Q: The target is an archaeal geranylgeranyl pyrophosphate synthase: MISEIIKDRAKLVNEKIEELLKEQEPEGLYRAARHYLKAGGKRLRPVITLLSAEALGEDYRKAIHAAIAIETVHNFTLVHDDIMDEDEMRRGVKTVHTLFGIPTAILAGDTLYAEAFEILSMSDAPPENIVRAVSKLARVCVEICEGQFMDMSFEERDSVGESEYLEMVRKKTGVLIGISASIPAVLFGKDESVEKALWNYGIYSGIGFQIHDDLLDISGKGKIGKDWGSDILEGKKTLIVIKAFEEGIELETFGKGRASEEELERDIKKLFDCGAVDYARERAREYIEMAKKNLEVIDESPSRNYLVELADYLIERDH
The starting minibinder is: MTEFEEFKKAAYSFADEYKNVSDEELYKYLGMMFFFWFGDEEDEELLEEFEEFYEEFLEYKYQ

This is the structural model for those sequences.
């Protein structure tokens, strides 16, 4: 079962995180930098990296530094995005800037950013392949910043089109998963066609993953530890909302910050009734099918099959 | 170590950050972390483990 494979690979990732991303002096900086890493997680991005290495017929342990570098990038983006989005909670803990102050949180994200490239440079690979991997991860970091900027700019606009939204999602979420899947092909010197196939697998998986996250926000009313309908209240123009607005739907609670449960229920019902929810589900499924089709370039193996199963998992999961 | 025991280990690593929060806030924060690990589980056994863990955490916090 794919969930057990994810857990098994995540265990190795967690052990290596403890080795490479230790607490150290000065304590204040590194407590901030390690804060989200301590909260745990499925480690989906580094797990994809390890499975991709296996699918290429390589010893996945040779990709472990790249896997950790990618998780380190992911964590630096969380620290900085939380500052920019003014979020106070993540993963059941207060955000880094809320606990440690904004200057320390900025430094913590900067430190993680630098550590990601330091760790990637430790890869067991030819130096010329490491240089290419560093260049590609750096380009990914640039695109993540572009995506975050686009996301913030959408808040100032009255409307956002679906293609604009999907491009923002590709940059903010997709490219990191793209490089998670493709970086073993870079490190091991595989053909550009294989690298591109894994990149596209990751991109499309990442887009489907994000659309599914948007769907999860309006599901599971009354579940422990989950705020229901928070994206609507925050005025986020998700694919669901974009589609609803195209259908002429008005949402009473959109961007209000607070609403009665009854008001929010009415808006969520509108999203279901107008077909926006079904539309978003179908789009997520379409992206996952495109992701899986790219794997046809890769020779069949148990690990390739795990990547197929993982893509399906991204839109079947309840968290 | 079971996945729930790993979750407990992670949660205890944040004990200092929780020391000044109310019991109600603690329940909320630990519940959010539980959701992050296990999702919208309707597994009654897992939910019972969480409730027992919350009480255990309270005793640890106030000893």
């Amino acid at each position: 079962m794919i969930s057990e494979i994810i857990k098994d690979r995540a265990k190795l990732v967690n052990e290596k995180i403890e080795e490479l991303l230790k607490e150290q002096e000065p304590e204040g900086l590194y407590r901030a930098a390690r804060h989200y890493l301590k909260a745990g997680g499925k480690r989906l991005r580094p797990v994809i990296t390890l499975l991709s290495a296996e699918a290429l017929g390589e010893d996945y342990r040779k990709a472990i530094h790249a896997a950790i570098a990618i998780e380190t990038v992911h964590n630096f983006t969380l620290v900085h995005d939380d500052i920019m989005d003014e979020d106070e909670m993540r993963r059941g803990v207060k955000t880094v800037h809320t606990l440690f102050g904004i200057p320390t949180a900025i430094l913590a994200g900067d430190t993680l950013y630098a550590e990601a490239f330091e760790i990637l440079s430790m890869s067991d690979a030819p130096p010329e392949n490491i240089v290419r991997a560093v260049s590609k991860l750096a380009r990914v970091c640039v695109e993540i910043c572009e995506g975050q900027f686009m996301d913030m700019s959408f808040e100032e606009r009255d409307s956002v089109g679906e293609s604009e939204y999907l491009e923002m999602v590709r940059k903010k979420t997709g490219v990191l998963i793209g490089i998670s899947a493709s970086i073993p092909a870079v490190l091991f010197g595989k053909d550009e066609s294989v690298e591109k196939a894994l990149w596209n697998y990751g991109i499309y998986s990442g887009i489907g993953f994000q659309i599914h996250d948007d769907l999860l926000d309006i599901s599971g009313k009354g579940k422990i530890g989950k705020d229901w309908g928070s994206d609507i209240l925050e005025g986020k123009k998700t694919l669901i909302v974009i589609k609803a607005f195209e259908e002429g739907i008005e949402l009473e609670t959109f961007g209000k910050g607070r609403a009665s449960e009854e008001e929010l229920e009415r808006d969520i019902k509108k999203l279901f009734d107008c077909g926006a929810v079904d539309y978003a589900r179908e789009r997520a499924r379409e992206y996952i099918e495109m992701a899986k089709k790219n794997l046809e370039v890769i020779d069949e193996s148990p690990s390739r099959n795990y990547l197929v199963e993982l893509a399906d998992y991204l839109i079947e999961r309840d968290h | 170590m079971t996945e729930f025991e790993e979750f407990k280990k992670a949660a205890y690593s944040f004990a200092d950050e929780y020391k000044n929060v109310s019991d109600e806030e603690l329940y909320k924060y630990l519940g959010m972390m539980f959701f992050f690990w296990f999702g919208d589980e309707e597994d009654e056994e897992l939910l019972e483990e969480f409730e027992e863990f919350y009480e255990e955490f309270l005793e640890y916090k106030y000893q």

A: All structures and binding outcomes here are computer predictions, not measurements.

Q: The first trial puts threonine in place of the binder's Glu17, leucine in place of Phe35 and tyrosine in place of Glu41. What happens?

A: Glu17 pairs with target Arg31 and touches Leu99, Phe35 rests against target Gly225, Lys226 and His319, and Glu41 sits near the target's like-charged Asp318. The variant is a far poorer predicted binder. It has no reliable placement, so no single mutation can be blamed, and the starting design remains the template.

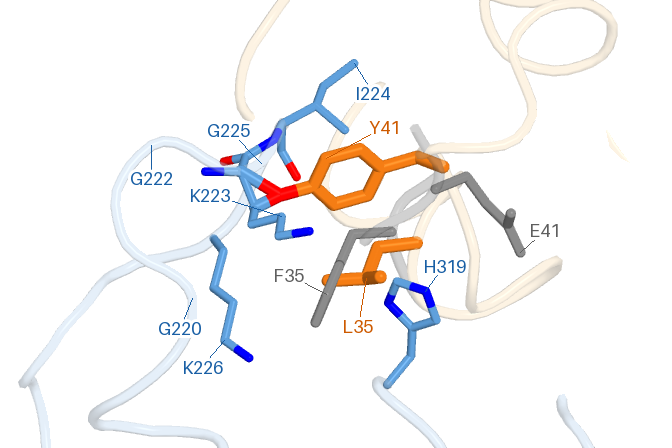
Leucine replaces Phe35 and tyrosine replaces Glu41 near target Lys226 and His319, with old side chains gray, new ones orange and target residues blue. These views use one predicted model apiece and draw its polar contacts as dashes; the text counts only contacts that most of the models share.

Q: What about valine in place of Phe34 and glutamate in place of Phe38?

A: Phe34 lies against target Ile224, while Phe38 grazes target Asp318 and His319. The calculation strongly disfavors the pair. The binding position becomes uncertain; lost aromatic bulk or an acid near Asp318 might be responsible.

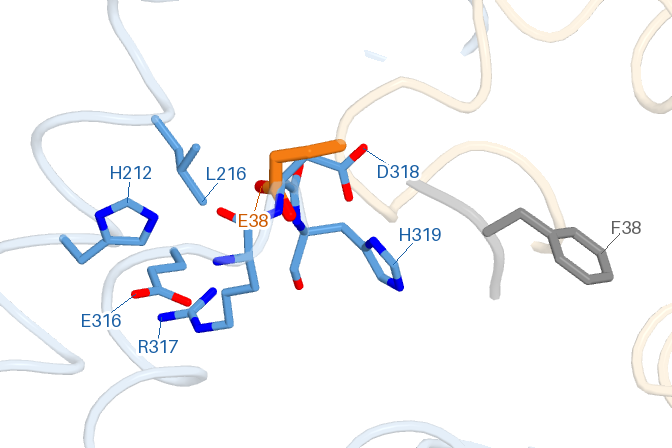
Glutamate replaces Phe38 near target Asp318 and His319, overlaid on the template's pose.

Q: And asparagine in place of Phe36?

A: Phe36 covers target Gly40, Gly41 and Arg91. This mutation is expected to enhance affinity and enters the template. Asn36 keeps the Arg91 contact and hydrogen-bonds to the backbone of target Ala39 and Gly40. A glycine-rich loop leaves its backbone accessible, which probably suits a small amide better than a ring. Elsewhere, binder Lys28 gains a salt bridge to target Asp227, and binder Glu17 switches from target Arg31 to Lys94.

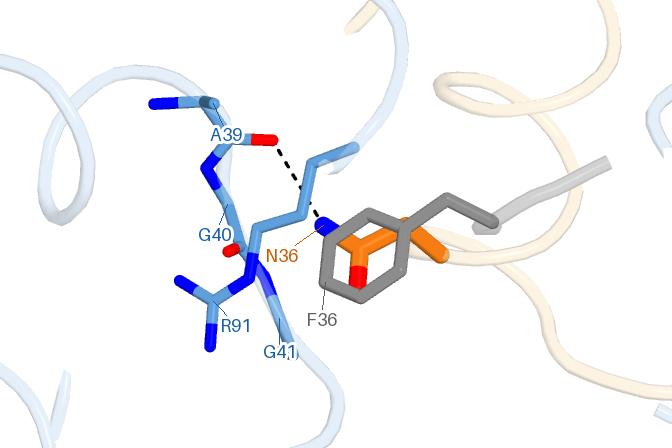
Asparagine replaces Phe36 beside target Ala39, Gly40, Gly41 and Arg91.

Q: How does arginine in place of Tyr27 fare, with valine in place of Asp40?

A: Tyr27 leans on target Ile224. Asp40 hydrogen-bonds to target Tyr313 and touches Arg317 and the like-charged Asp318. The modelled interface deteriorates. Arg27 only brushes Ile224 and Val40 only brushes Asp318, so the lost packing and hydrogen bond may outweigh any relief from repulsion.

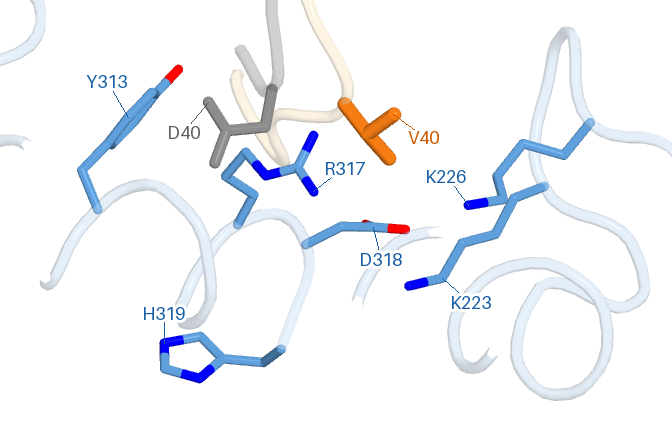
Valine replaces Asp40 near target Tyr313, Arg317 and Asp318.

Q: Next come histidine in place of Gly31 and threonine in place of Phe35.

A: Gly31 skims target Ile224 and Gly225, and Phe35 now contacts target Ile224 and His319. The result is a poorer predicted binder. His31 reaches Ile224, but Thr35 has no lasting target contact. Threonine may be too short here, though histidine could also contribute.

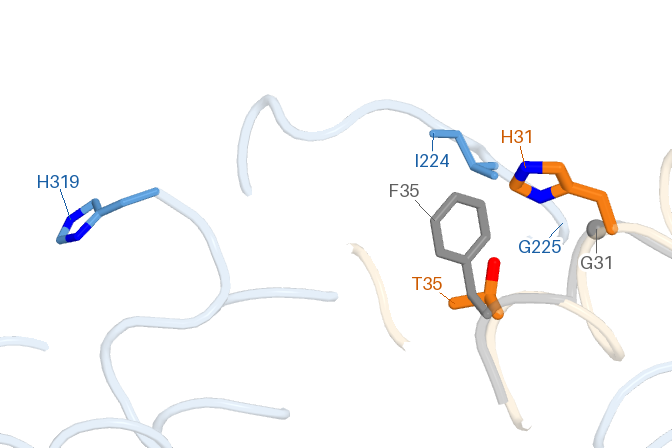
Histidine replaces Gly31 and threonine replaces Phe35 near target Ile224, Gly225 and His319.

Q: What follows from phenylalanine in place of Tyr18 and threonine in place of Tyr29?

A: Tyr18 hydrogen-bonds to the backbone of target Gly92, and Tyr29 sits against target Met89 and Gly92. These mutations are expected to reduce affinity sharply. No dependable complex emerges, plausibly because a hydroxyl and a ring disappear from the same target loop.

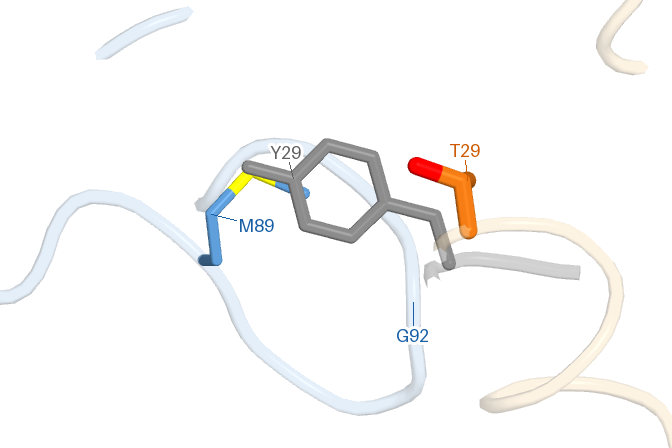
Threonine replaces Tyr29 beside target Met89 and Gly92.

Q: Suppose leucine goes in place of Phe35 and glycine in place of Phe50?

A: Phe35 meets target Ile224 and His319, while Phe50 has only a glancing contact with Ile224. This combination is disfavored by the calculation. Leu35 retains both partners, Gly50 has none, and binder Glu17 leaves target Lys94 for Arg31. Glycine could weaken the binder's third helix, but its effect cannot be separated from leucine's.

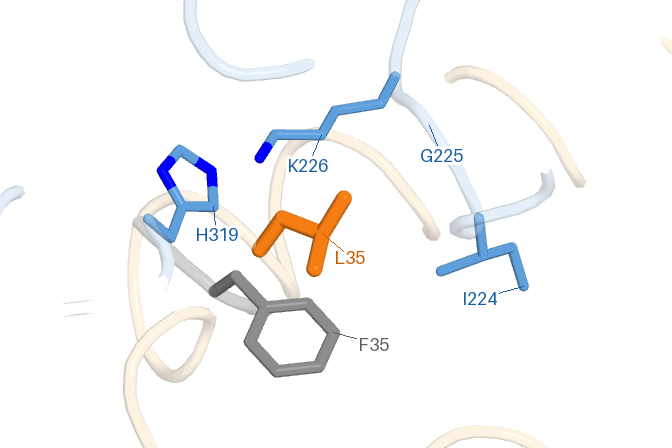
Leucine replaces Phe35 near target Ile224 and His319.

Q: What does lysine in place of Met32 do?

A: Met32 lies along target Gly92 and Gly225. Predicted binding is essentially unchanged, so the template keeps methionine. Lys32 holds on to Gly225 and forms a salt bridge with target Asp227. That gain may be offset by losing Gly92, along with binder Met33's contact with target Ala39.

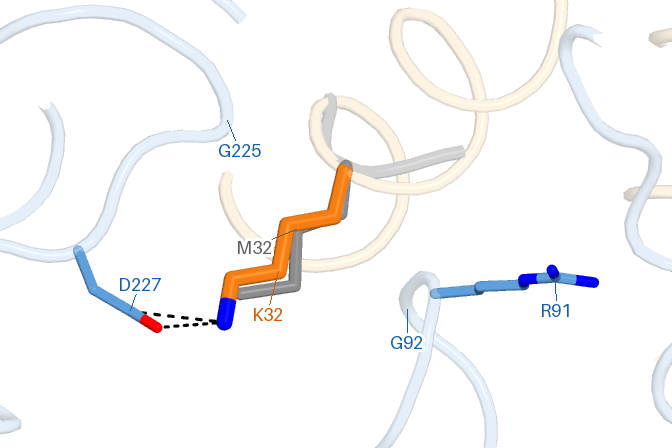
Lysine replaces Met32 among target Gly92, Gly225 and Asp227.

Q: And methionine in place of Lys28?

A: Lys28 forms a salt bridge with target Asp227. The modelled interface deteriorates badly, leaving no trustworthy pose. Methionine is similar in length but uncharged, which suggests that this template depends on a positive partner for Asp227.

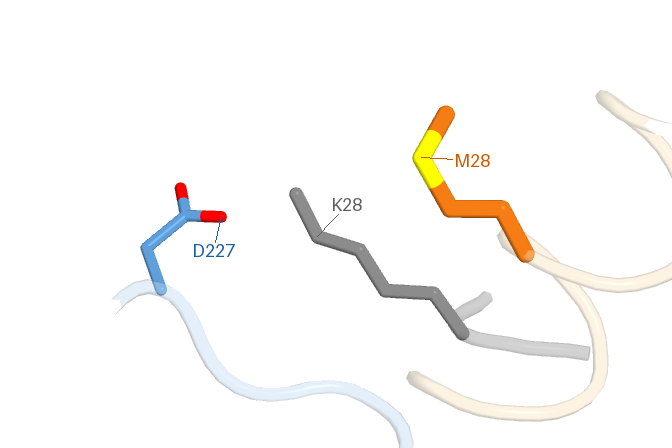
Methionine replaces Lys28 near target Asp227.

Q: How about arginine in place of Glu41?

A: In this template, Glu41 pairs with target Lys7. The mutation is expected to reduce affinity. Arg41 touches target Ser3 instead, and binder Asn36 loses its hydrogen bond to target Ala39. Reversing the charge near Lys7 is a likely cause, even though binder Glu3 now pairs with that lysine.

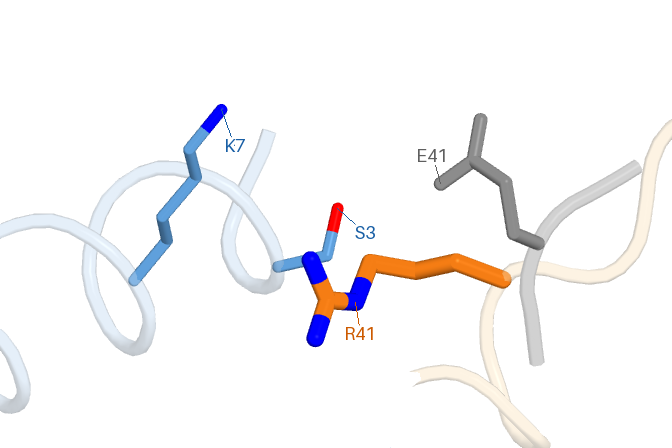
Arginine replaces Glu41 near target Ser3 and Lys7.

Q: The next trial has proline in place of Glu17, proline in place of Gly31 and tyrosine in place of Phe38.

A: Glu17 touches target Lys94 and hydrogen-bonds to its backbone. Gly31 lightly contacts target Ile224 and Gly225, as Phe38 does target Lys7. This is a much poorer predicted binder, with no convincing placement. Both prolines fall in helices, where they cannot donate a backbone hydrogen bond, so a distorted fold is plausible.

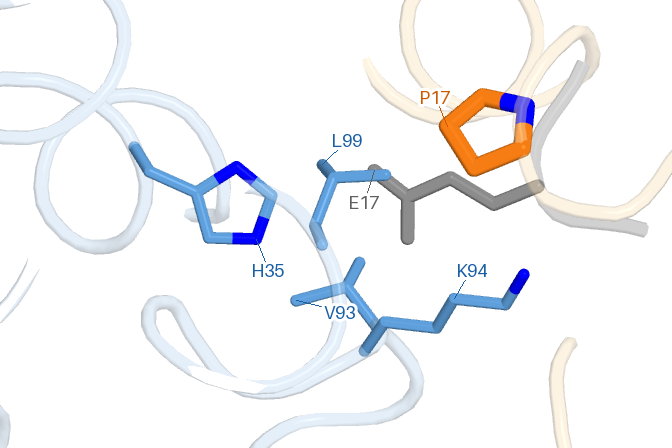
Proline replaces Glu17 near target Val93 and Lys94, overlaid on the template's pose.

Q: What comes of phenylalanine in place of Glu3 and leucine in place of Met33?

A: Glu3 hardly reaches target Lys7, and Met33 rests on target Ala39. The modelled interface improves greatly, and both mutations join the template. Leu33 keeps the Ala39 contact, while Phe3 lies across Lys7, Ala10 and Lys11 on a target helix. Binder Met1 and Glu6 gain hydrogen bonds to target Lys11 and Asn14, respectively, though binder Asn36 loses its bond to Ala39. Alanine and the hydrocarbon stems of the lysines probably make a good seat for a ring, but leucine may share the credit.

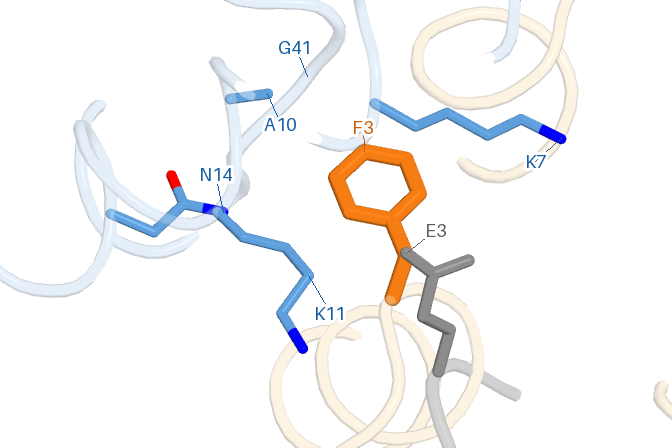
Phenylalanine replaces Glu3 beside target Lys7, Ala10 and Lys11.

Q: Now consider isoleucine in place of Phe14, alanine in place of Gly31 and glutamate in place of Asn36.

A: Phe14 nestles among target His35, Lys38, Ala39 and Val93, and Gly31 skims target Ile224 and Gly225. Asn36 hydrogen-bonds to target Gly40 and Lys42 and touches Arg91. The set is heavily disfavored by the calculation. Ile14 keeps only Val93, and Ala31 just grazes Ile224. Glu36 forms a salt bridge with Arg91 but gives up the hydrogen bonds, and binder Lys28 parts from target Asp227. New charge pairing apparently cannot offset these combined losses.

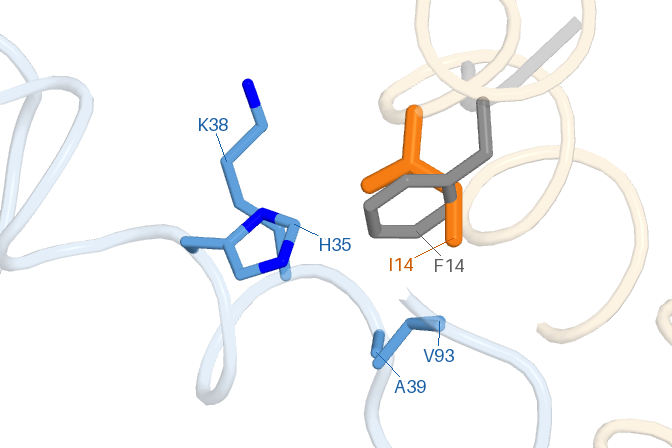
Isoleucine replaces Phe14 near target His35, Lys38, Ala39 and Val93.

Q: What about phenylalanine in place of Glu17, lysine in place of Met32 and tyrosine in place of Phe35?

A: Glu17 engages target Lys94, Met32 touches target Arg91, Gly92 and Gly225, and Phe35 meets target Ile224 and His319. Together the mutations give a better predicted binder, and all are kept. Phe17 lies against target Met89 and Lys94, and Tyr35 against target Gly225 and Lys226. Lys32 touches Gly92 and Gly225 and takes over the salt bridge to target Asp227 from binder Lys28. Since Lys32 alone makes little difference in an earlier template, the new rings may supply the gain, though neither is tested singly.

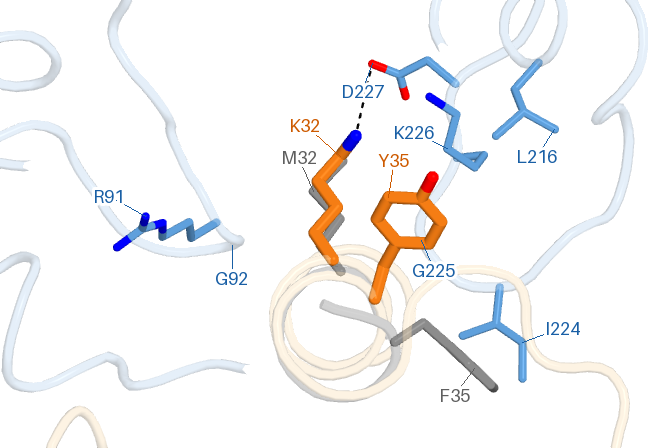
Lysine replaces Met32 and tyrosine replaces Phe35 near target Gly225, Lys226 and Asp227.

Q: Which design is best overall?

A: This last one, a far better predicted binder than the start, with a confidently modelled interface. It carries Phe3, Phe17, Lys32, Leu33, Tyr35 and Asn36: MTFFEEFKKAAYSFADFYKNVSDEELYKYLGKLFYNWFGDEEDEELLEEFEEFYEEFLEYKYQ

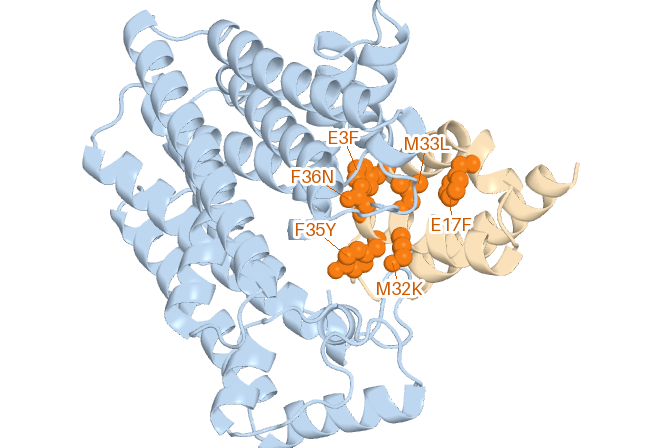
The final complex shows the target in pale blue, the binder in pale orange and the side chains changed from the start as orange spheres.

Q: What does this target want from a binder?

A: The predictions favor aromatic rings at binder position 3, against the target's Lys7 to Lys11 stretch; at 14, between target His35 and Val93; at 17 and 29, by target Met89; and at 34 and 35, along target Ile224 to Lys226. Leucine at 33 appears to suit target Ala39. Most of these preferences rest on combined mutations.

They also favor hydrogen bonds to the target's backbone, from binder Asn36 to Gly40, Tyr18 to Gly92 and the unvaried Trp37 to Ala39. Charges should be complementary, with a binder lysine at 28 or 32 for target Asp227 and a glutamate at 41 for target Lys7.

The calculations argue against shrinking the interface rings, putting proline in the helices, leaving target Asp227 unpaired, placing arginine at binder position 41, or trading Asn36's hydrogen bonds for a salt bridge.